Client: How can a binder cover exposed hydrophobic side chains while also satisfying the charges and backbone groups around them? That is the problem at this site on an ABM domain-containing protein from Bacillaceae.

The target sequence is: MVVEHAMLIIKKELVEEFIKTINEAFPILSSSEGYLSHKLLRNKENPTQFILVVNWRNLEDHLDGFVGSAKFKKWDSILSRFYDSYPNVLHYTEVTYWV

The starting minibinder, of 88 residues, is: SEELRRELIRLIEEFIEALREAARRDPELARELEQDIRKMERFKRLVEEGDRRGAEAGYRVFLSILINRNVARDLMREIADVGKKLLI

A model of the two together, with the target as the first chain:
Amino acid sequence: MVVEHAMLIIKKELVEEFIKTINEAFPILSSSEGYLSHKLLRNKENPTQFILVVNWRNLEDHLDGFVGSAKFKKWDSILSRFYDSYPNVLHYTEVTYWV
Amino acid sequence: SEELRRELIRLIEEFIEALREAARRDPELARELEQDIRKMERFKRLVEEGDRRGAEAGYRVFLSILINRNVARDLMREIADVGKKLLI
């Protein structure tokens, strides 16, 4: 399992419309093979900032399967006008640790 | 095909030039964009050499750039389409 962490910084005047629009767009994301689940988090200290957390079966399902597809082109075309700066996207694996 | 391979190489070269122009215009991002240029140059070389597995890995690195950069978006989409046909 790989965790996508996307930092989204939204134009102040468009935040309410962004929330509505991204919620309507989530079926595009969730229809991708290897998608497992997502959360959209809003920063309490700076409410124009969001984190989209997506759990993927593996890295290739996100990059090769979604980002390299027509689904991502549609996703990006719907959402890009809201961005105050382009997203910062990184991938993580859970660290498990026993002492 | 050889036609797709030549097309992909040409598109990568155009994108590298777009990254160079962006790096000259934005000193705050220049260091990051120069890293992207080196990654794209490696991808281009792997495609030129016909190293299929290396080019597939380079394609995935390119997709990581695509989701993180607002430079020549239409050109990046063309690279994604041609690379998928050739390498996937």
């Amino acid at each position: 399992m790989v965790v996508e962490h996307a930092m989204l910084i939204i134009k102040k005047e468009l935040v309410e419309e962004f929330i509505k629009t991204i919620n309507e767009a989530f079926p595009i994301l969730s229809s991708s093979e290897g998608y497992l689940s997502h959360k959209l988090l809003r920063n309490k200290e700076n409410p124009t900032q969001f984190i989209l957390v997506v759990n993927w079966r593996n890295l290739e399902d996100h990059l090769d399967g979604f980002v390299g597809s027509a689904k991502f082109k549609k996703w990006d075309s719907i959402l890009s006008r809201f961005y105050d700066s382009y997203p910062n996207v990184l991938h993580y694996t859970e660290v498990t640790y026993w002492v | 095909s050889e036609e797709l391979r030549r097309e992909l190489i040409r598109l990568i070269e155009e994108f590298i030039e777009a990254l160079r122009e962006a790096a000259r215009r934005d000193p705050e991002l220049a260091r990051e964009l120069e890293q992207d240029i080196r990654k794209m140059e490696r991808f281009k070389r792997l495609v030129e050499e016909g190293d299929r597995r290396g080019a597939e890995a380079g394609y995935r690195v390119f997709l990581s750039i695509l989701i993180n950069r607002n430079v020549a978006r239409d050109l990046m989409r063309e690279i994604a389409d041609v690379g998928k046909k050739l390498l996937i």

Consultant: Burying a polar group costs it its water, so both shape and chemistry have to match. This binder meets the site mainly through its third and fourth helices. All the structures and binding effects we discuss are computed, not measured.

Client: What do Leu63Tyr and Ile67Leu do in binder helix 3?

Consultant: They bring a large predicted loss. In the parent, binder Leu63 rests against the target's own Leu63, Val67 and Gly68, while binder Ile67 meets target Val67, Phe72 and Val89. The variant has no reliable pose, and the two effects cannot be separated here.

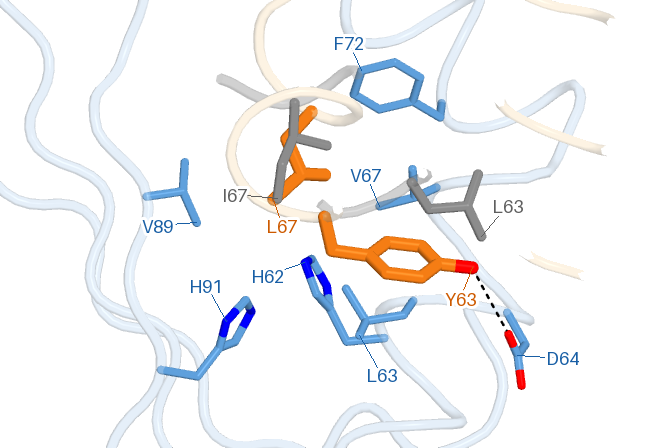
Leu63Tyr and Ile67Leu, with old side chains gray, new ones orange, and target residues including Leu63, Val67 and Phe72 blue. Dashes in these pictures mark polar contacts in a single prediction; the text counts only contacts that most of the models share.

Client: What about Arg73Val, in helix 4?

Consultant: That is a predicted loss. Binder Arg73 forms a salt bridge with target Asp76, and both hydrogen-bonds to and lies against target Tyr86. The variant's placement is uncertain, but valine can supply neither polar interaction, which probably explains the cost.

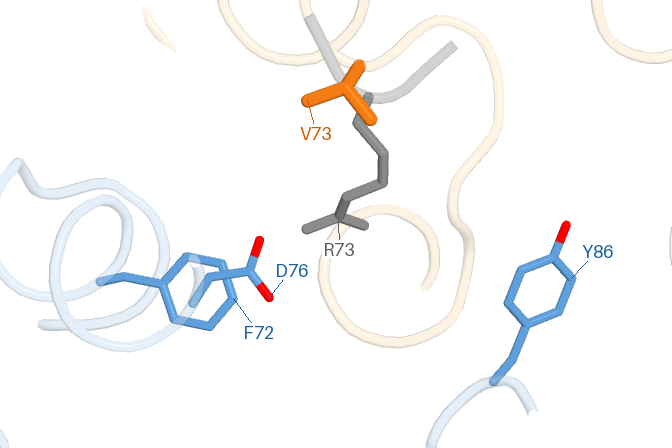
Arg73Val beside target Phe72, Asp76 and Tyr86.

Client: And Leu63Asp with Lys84Leu, in helices 3 and 4?

Consultant: The predicted loss is large, leaving no dependable pose. Binder Lys84 only grazes target Gly68 and Ser69, whereas binder Leu63 covers a hydrophobic patch. Burying a carboxylate there is plausibly costly, though either edit could contribute.

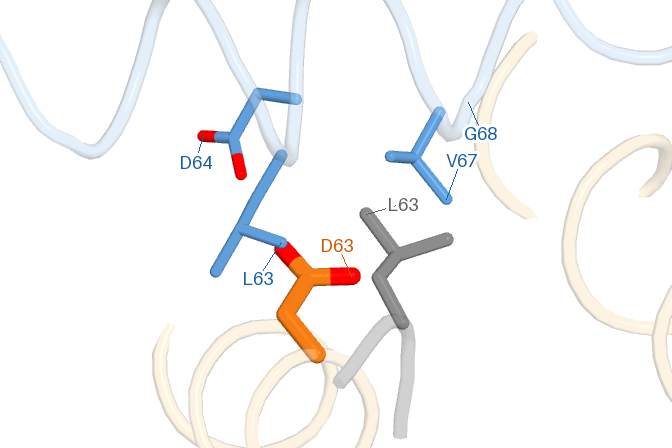
Leu63Asp, overlaid on the parent's pose, near target Leu63, Asp64 and Val67.

Client: How do Asn68Ile and Arg69Phe fare, where helix 3 runs into a loop?

Consultant: They give a large predicted loss. Binder Asn68 touches target Val89 and hydrogen-bonds to its backbone, while binder Arg69 just brushes target Tyr86. An isoleucine side chain cannot make that bond, but with paired edits and no trustworthy pose, that explanation is tentative.

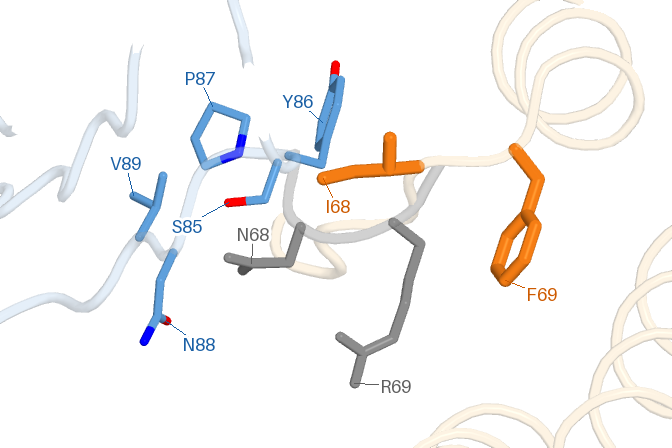
Asn68Ile and Arg69Phe, overlaid on the parent's pose, near target Tyr86, Pro87 and Val89.

Client: What does Leu63Arg do alone?

Consultant: It causes a large predicted loss, and the binder cannot be placed with confidence. I infer that the patch around target Leu63 and Val67 suits leucine far better than a long, charged side chain.

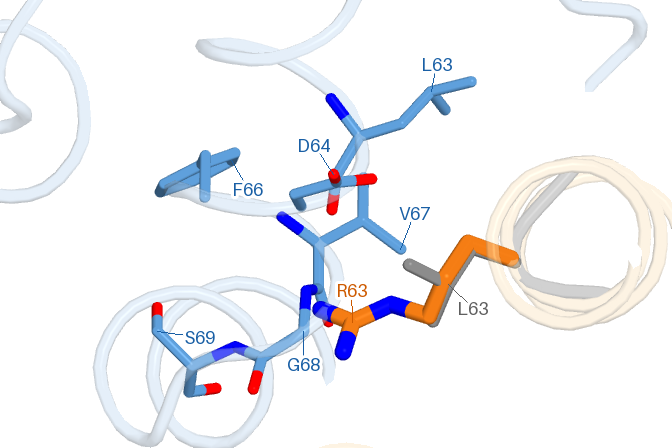
Leu63Arg, overlaid on the parent's pose, near target Leu63, Val67 and Gly68.

Client: Suppose we combine Leu63Val and Ile67Met?

Consultant: A large loss is predicted, with the geometry unresolved. Both side chains remain hydrophobic, so that alone seems insufficient. Valine may fall short of the surface leucine reaches, or methionine may fit poorly by target Phe72 and Val89.

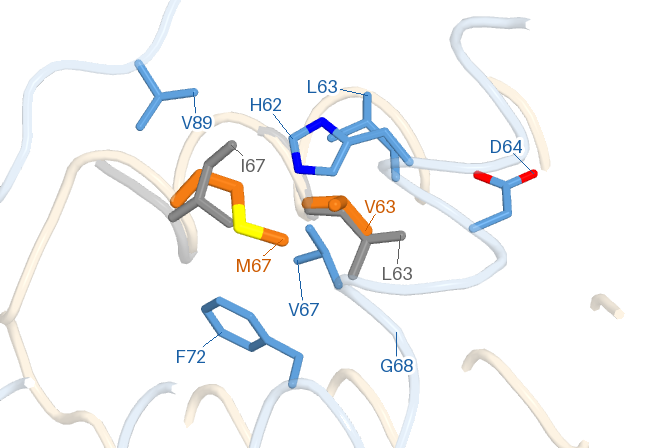
Leu63Val and Ile67Met, overlaid on the parent's pose, near target Val67, Phe72 and Val89.

Client: And Asn68Trp?

Consultant: This too is a large predicted loss, without a credible pose. The bulky indole probably cannot reproduce asparagine's close fit and hydrogen bond to the backbone of target Val89.

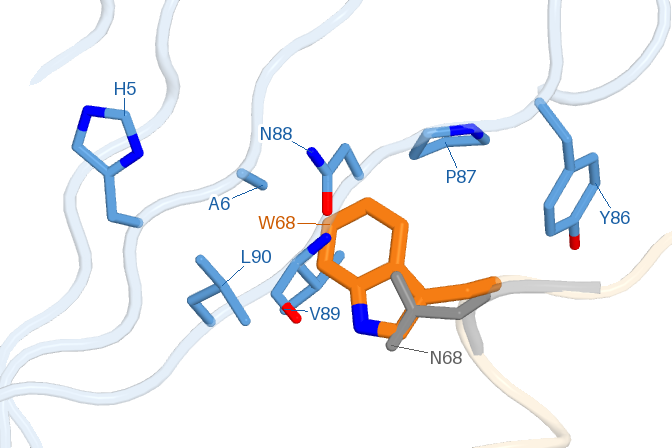
Asn68Trp, overlaid on the parent's pose, near target Pro87, Asn88 and Val89.

Client: What happens when Leu63Tyr accompanies Arg77Ser, in helix 4?

Consultant: The pair produces a large predicted loss and no settled pose. In the parent, binder Arg77 hydrogen-bonds to the backbone of target Val67 and leans on target Lys73. Serine is probably too short for that, and tyrosine may crowd leucine's patch, but neither edit is isolated.

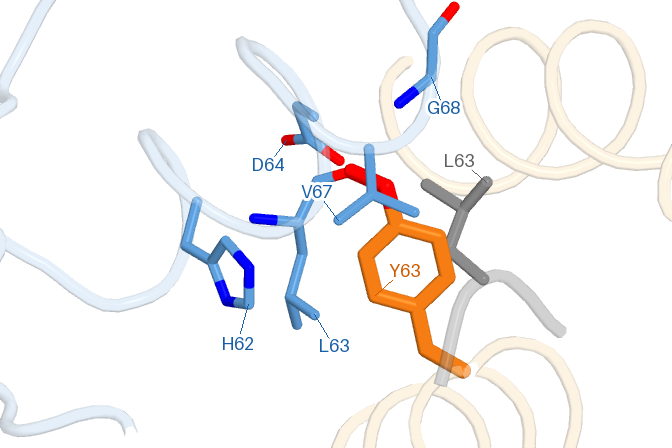
Leu63Tyr beside target Leu63, Val67 and Gly68.

Client: How about Asn68Tyr with Arg77Gln?

Consultant: Again the prediction is a large loss. Both edits replace residues that hydrogen-bond to the target backbone, at Val89 and Val67 respectively. With no reliable arrangement to inspect, this variant cannot tell us which matters.

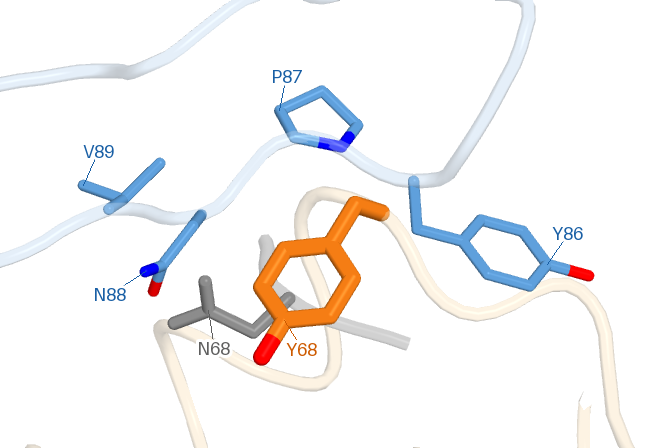
Asn68Tyr beside target Tyr86, Pro87, Asn88 and Val89.

Client: And Arg77Gln by itself?

Consultant: It yields a predicted gain and becomes the parent. Binder Gln77 gives up the bond to target Val67 but still touches target Lys73, which now forms a salt bridge with binder Asp81. Removing a positive charge beside that lysine may help. This also points to Asn68Tyr as the previous variant's liability.

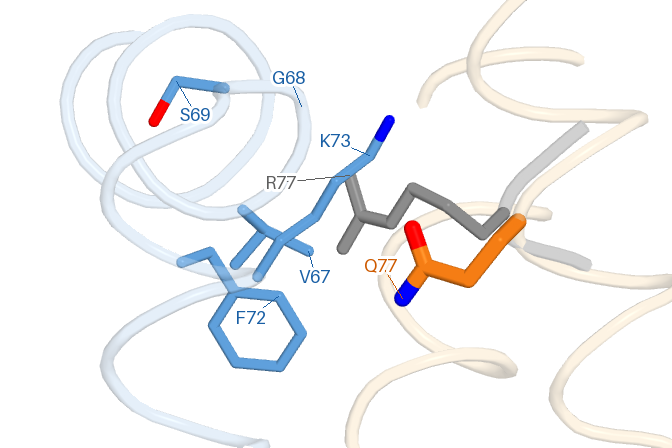
Arg77Gln beside target Val67, Phe72 and Lys73.

Client: On that parent, what do Leu66Tyr and Asn68Tyr do in helix 3?

Consultant: They amount to a predicted loss. Binder Tyr66 keeps leucine's contact with target Phe72, but binder Tyr68 loses the hold on target Val89 and only skims Tyr86 and Pro87. Binder Arg60 and Ile67 also lose contact with target Leu63 and Phe72 respectively, suggesting that the helix sits less snugly.

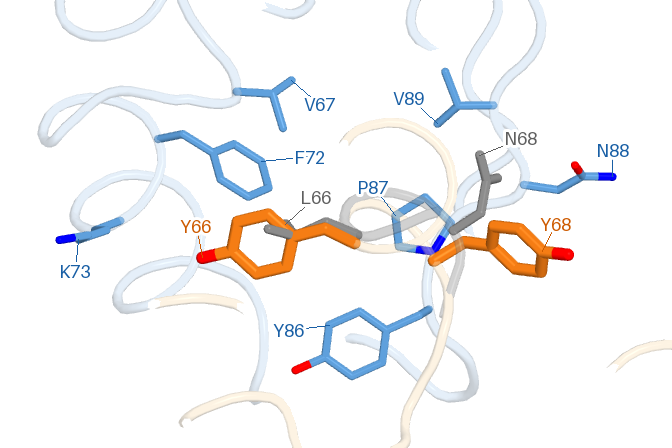
Leu66Tyr and Asn68Tyr beside target Phe72, Tyr86, Pro87 and Val89.

Client: What about Val61Ala with Ile67Leu, in the same helix?

Consultant: Predicted binding is about unchanged, so the parent stays. Binder position 61 makes no lasting target contact with either side chain. Binder Leu67 meets target Val67, Phe72 and Val89 as isoleucine does, and binder Leu66 adds a contact with target Val67.

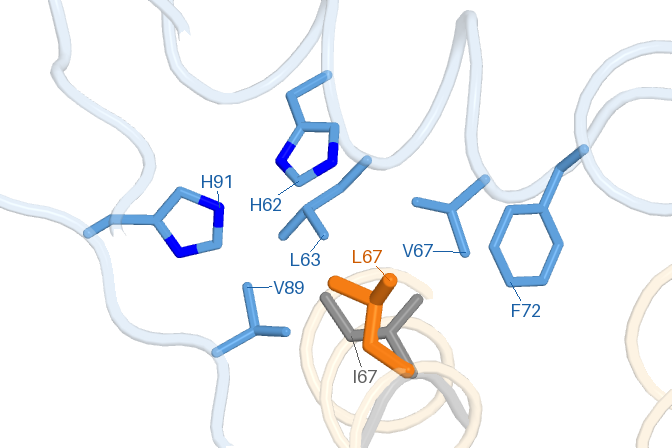
Ile67Leu beside target Val67, Phe72 and Val89.

Client: And Arg73Trp with Gln77Met?

Consultant: That combination shows a large predicted loss, with no convincing pose. Tryptophan cannot replace arginine's salt bridge to target Asp76, which fits the earlier valine result. Exchanging the glutamine beside target Lys73 may also contribute.

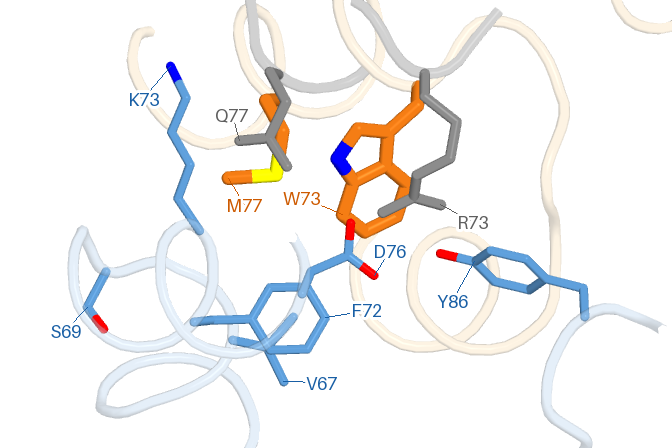
Arg73Trp and Gln77Met beside target Lys73, Asp76 and Tyr86.

Client: What does Ile67Leu do on its own?

Consultant: It is essentially neutral in the predictions and is not carried forward here. Leucine covers the same target residues, and binder Leu66 again reaches target Val67. That tolerance suggests Leu63Tyr drives the first variant's loss, although the parent differs.

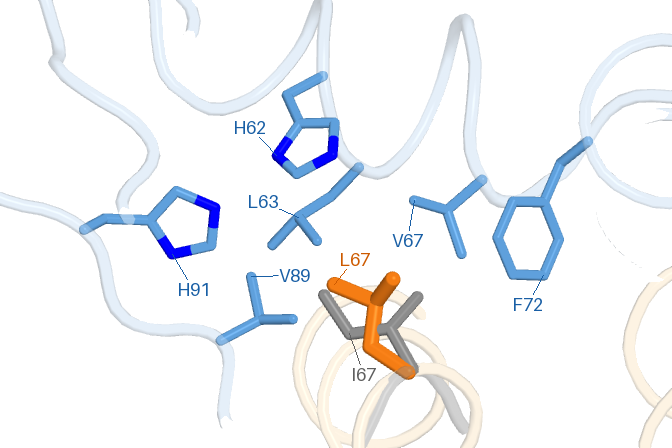
Ile67Leu among target His62, Val67, Phe72 and Val89.

Client: How do Gln77Phe and Lys84Arg fare in helix 4?

Consultant: They deliver a large predicted gain, and both enter the parent. Where glutamine touches only target Lys73, binder Phe77 lies against target Phe72, Lys73 and Asp76. Binder Arg84 replaces lysine's glancing contact with hydrogen bonds to the backbone of target Asp64 and Gly68. Binder Leu66 picks up target Val67, while binder Asp81 loses its salt bridge. Broader packing and the new bonds could both help, but their shares are unknown.

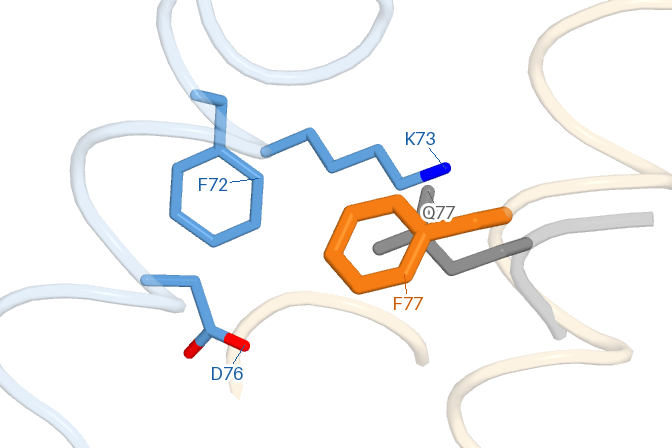
Gln77Phe beside target Phe72, Lys73 and Asp76.

Client: From there, what about Asn68Tyr with Phe77Gln?

Consultant: The result is a large predicted loss and an uncertain pose. The variant removes both the asparagine that bonds to target Val89 and the ring against target Phe72, so it probably weakens separate parts of the interface at once.

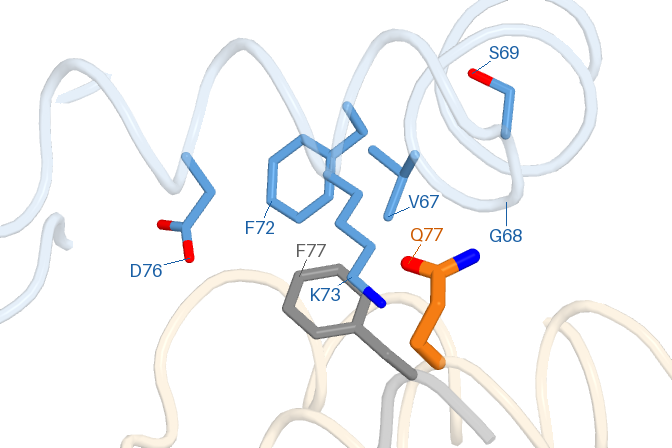
Phe77Gln beside target Phe72, Lys73 and Asp76.

Client: And Ser64Ile with Ile67Leu, in helix 3?

Consultant: A gain is predicted, and both edits are kept. Binder Ile64 nestles against target Leu63, which serine scarcely reaches, and binder Leu67 adds target His62 to that position's contacts. Binder Arg60 and Ile88 gain packing against target Asp64, though Arg60 leaves target Leu59. Binder Arg84 trades its bond to target Gly68 for contact with Ser69. Since Ile67Leu is neutral on an earlier parent, extra hydrophobic cover from Ile64 is a plausible cause, but no variant isolates it.

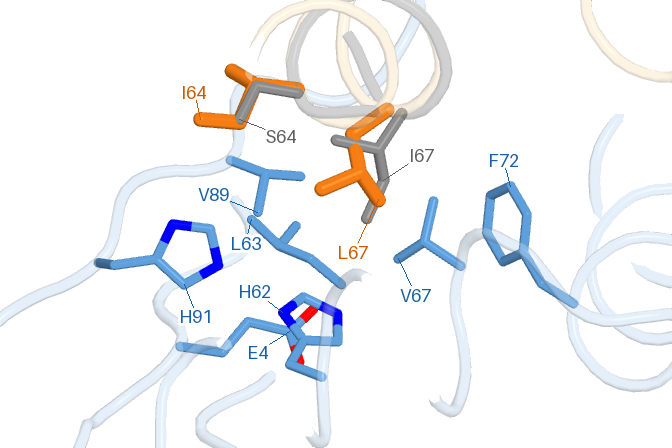
Ser64Ile and Ile67Leu beside target His62, Leu63, Val67 and Phe72.

Client: Which design is best overall?

Consultant: That last variant, a large predicted gain over the start, with a confidently modelled interface. It carries Ser64Ile, Ile67Leu, Arg77Phe and Lys84Arg.

Its sequence is: SEELRRELIRLIEEFIEALREAARRDPELARELEQDIRKMERFKRLVEEGDRRGAEAGYRVFLIILLNRNVARDLMFEIADVGRKLLI

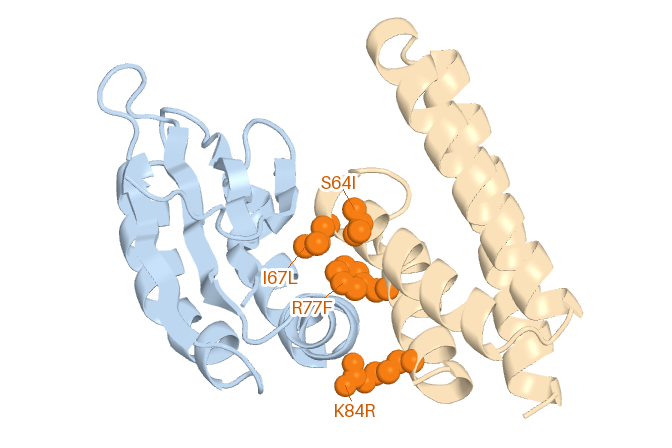
The whole final complex, with the target pale blue, the binder pale orange, and side chains that differ from the start as orange spheres.

Client: So what does this target want from a binder?

Consultant: The predictions favor an aliphatic face on helix 3 covering target Leu63, Val67, Phe72 and Val89. On the binder, that means leucine at 63 and 66, isoleucine at 64, and either at 67. Around it, they favor matched polar groups: binder Arg60 for target Asp64, binder Asn68 for the backbone of target Val89, and binder Arg73 for target Asp76 and Tyr86. Helix 4 does best with an aromatic Phe77 together with Arg84 reaching the target backbone.

They disfavor charge at binder position 63, where variants with tyrosine or valine also lose. They likewise argue against hydrophobic or aromatic replacements for binder Asn68, against giving up binder Arg73, and against keeping arginine at binder position 77, beside target Lys73.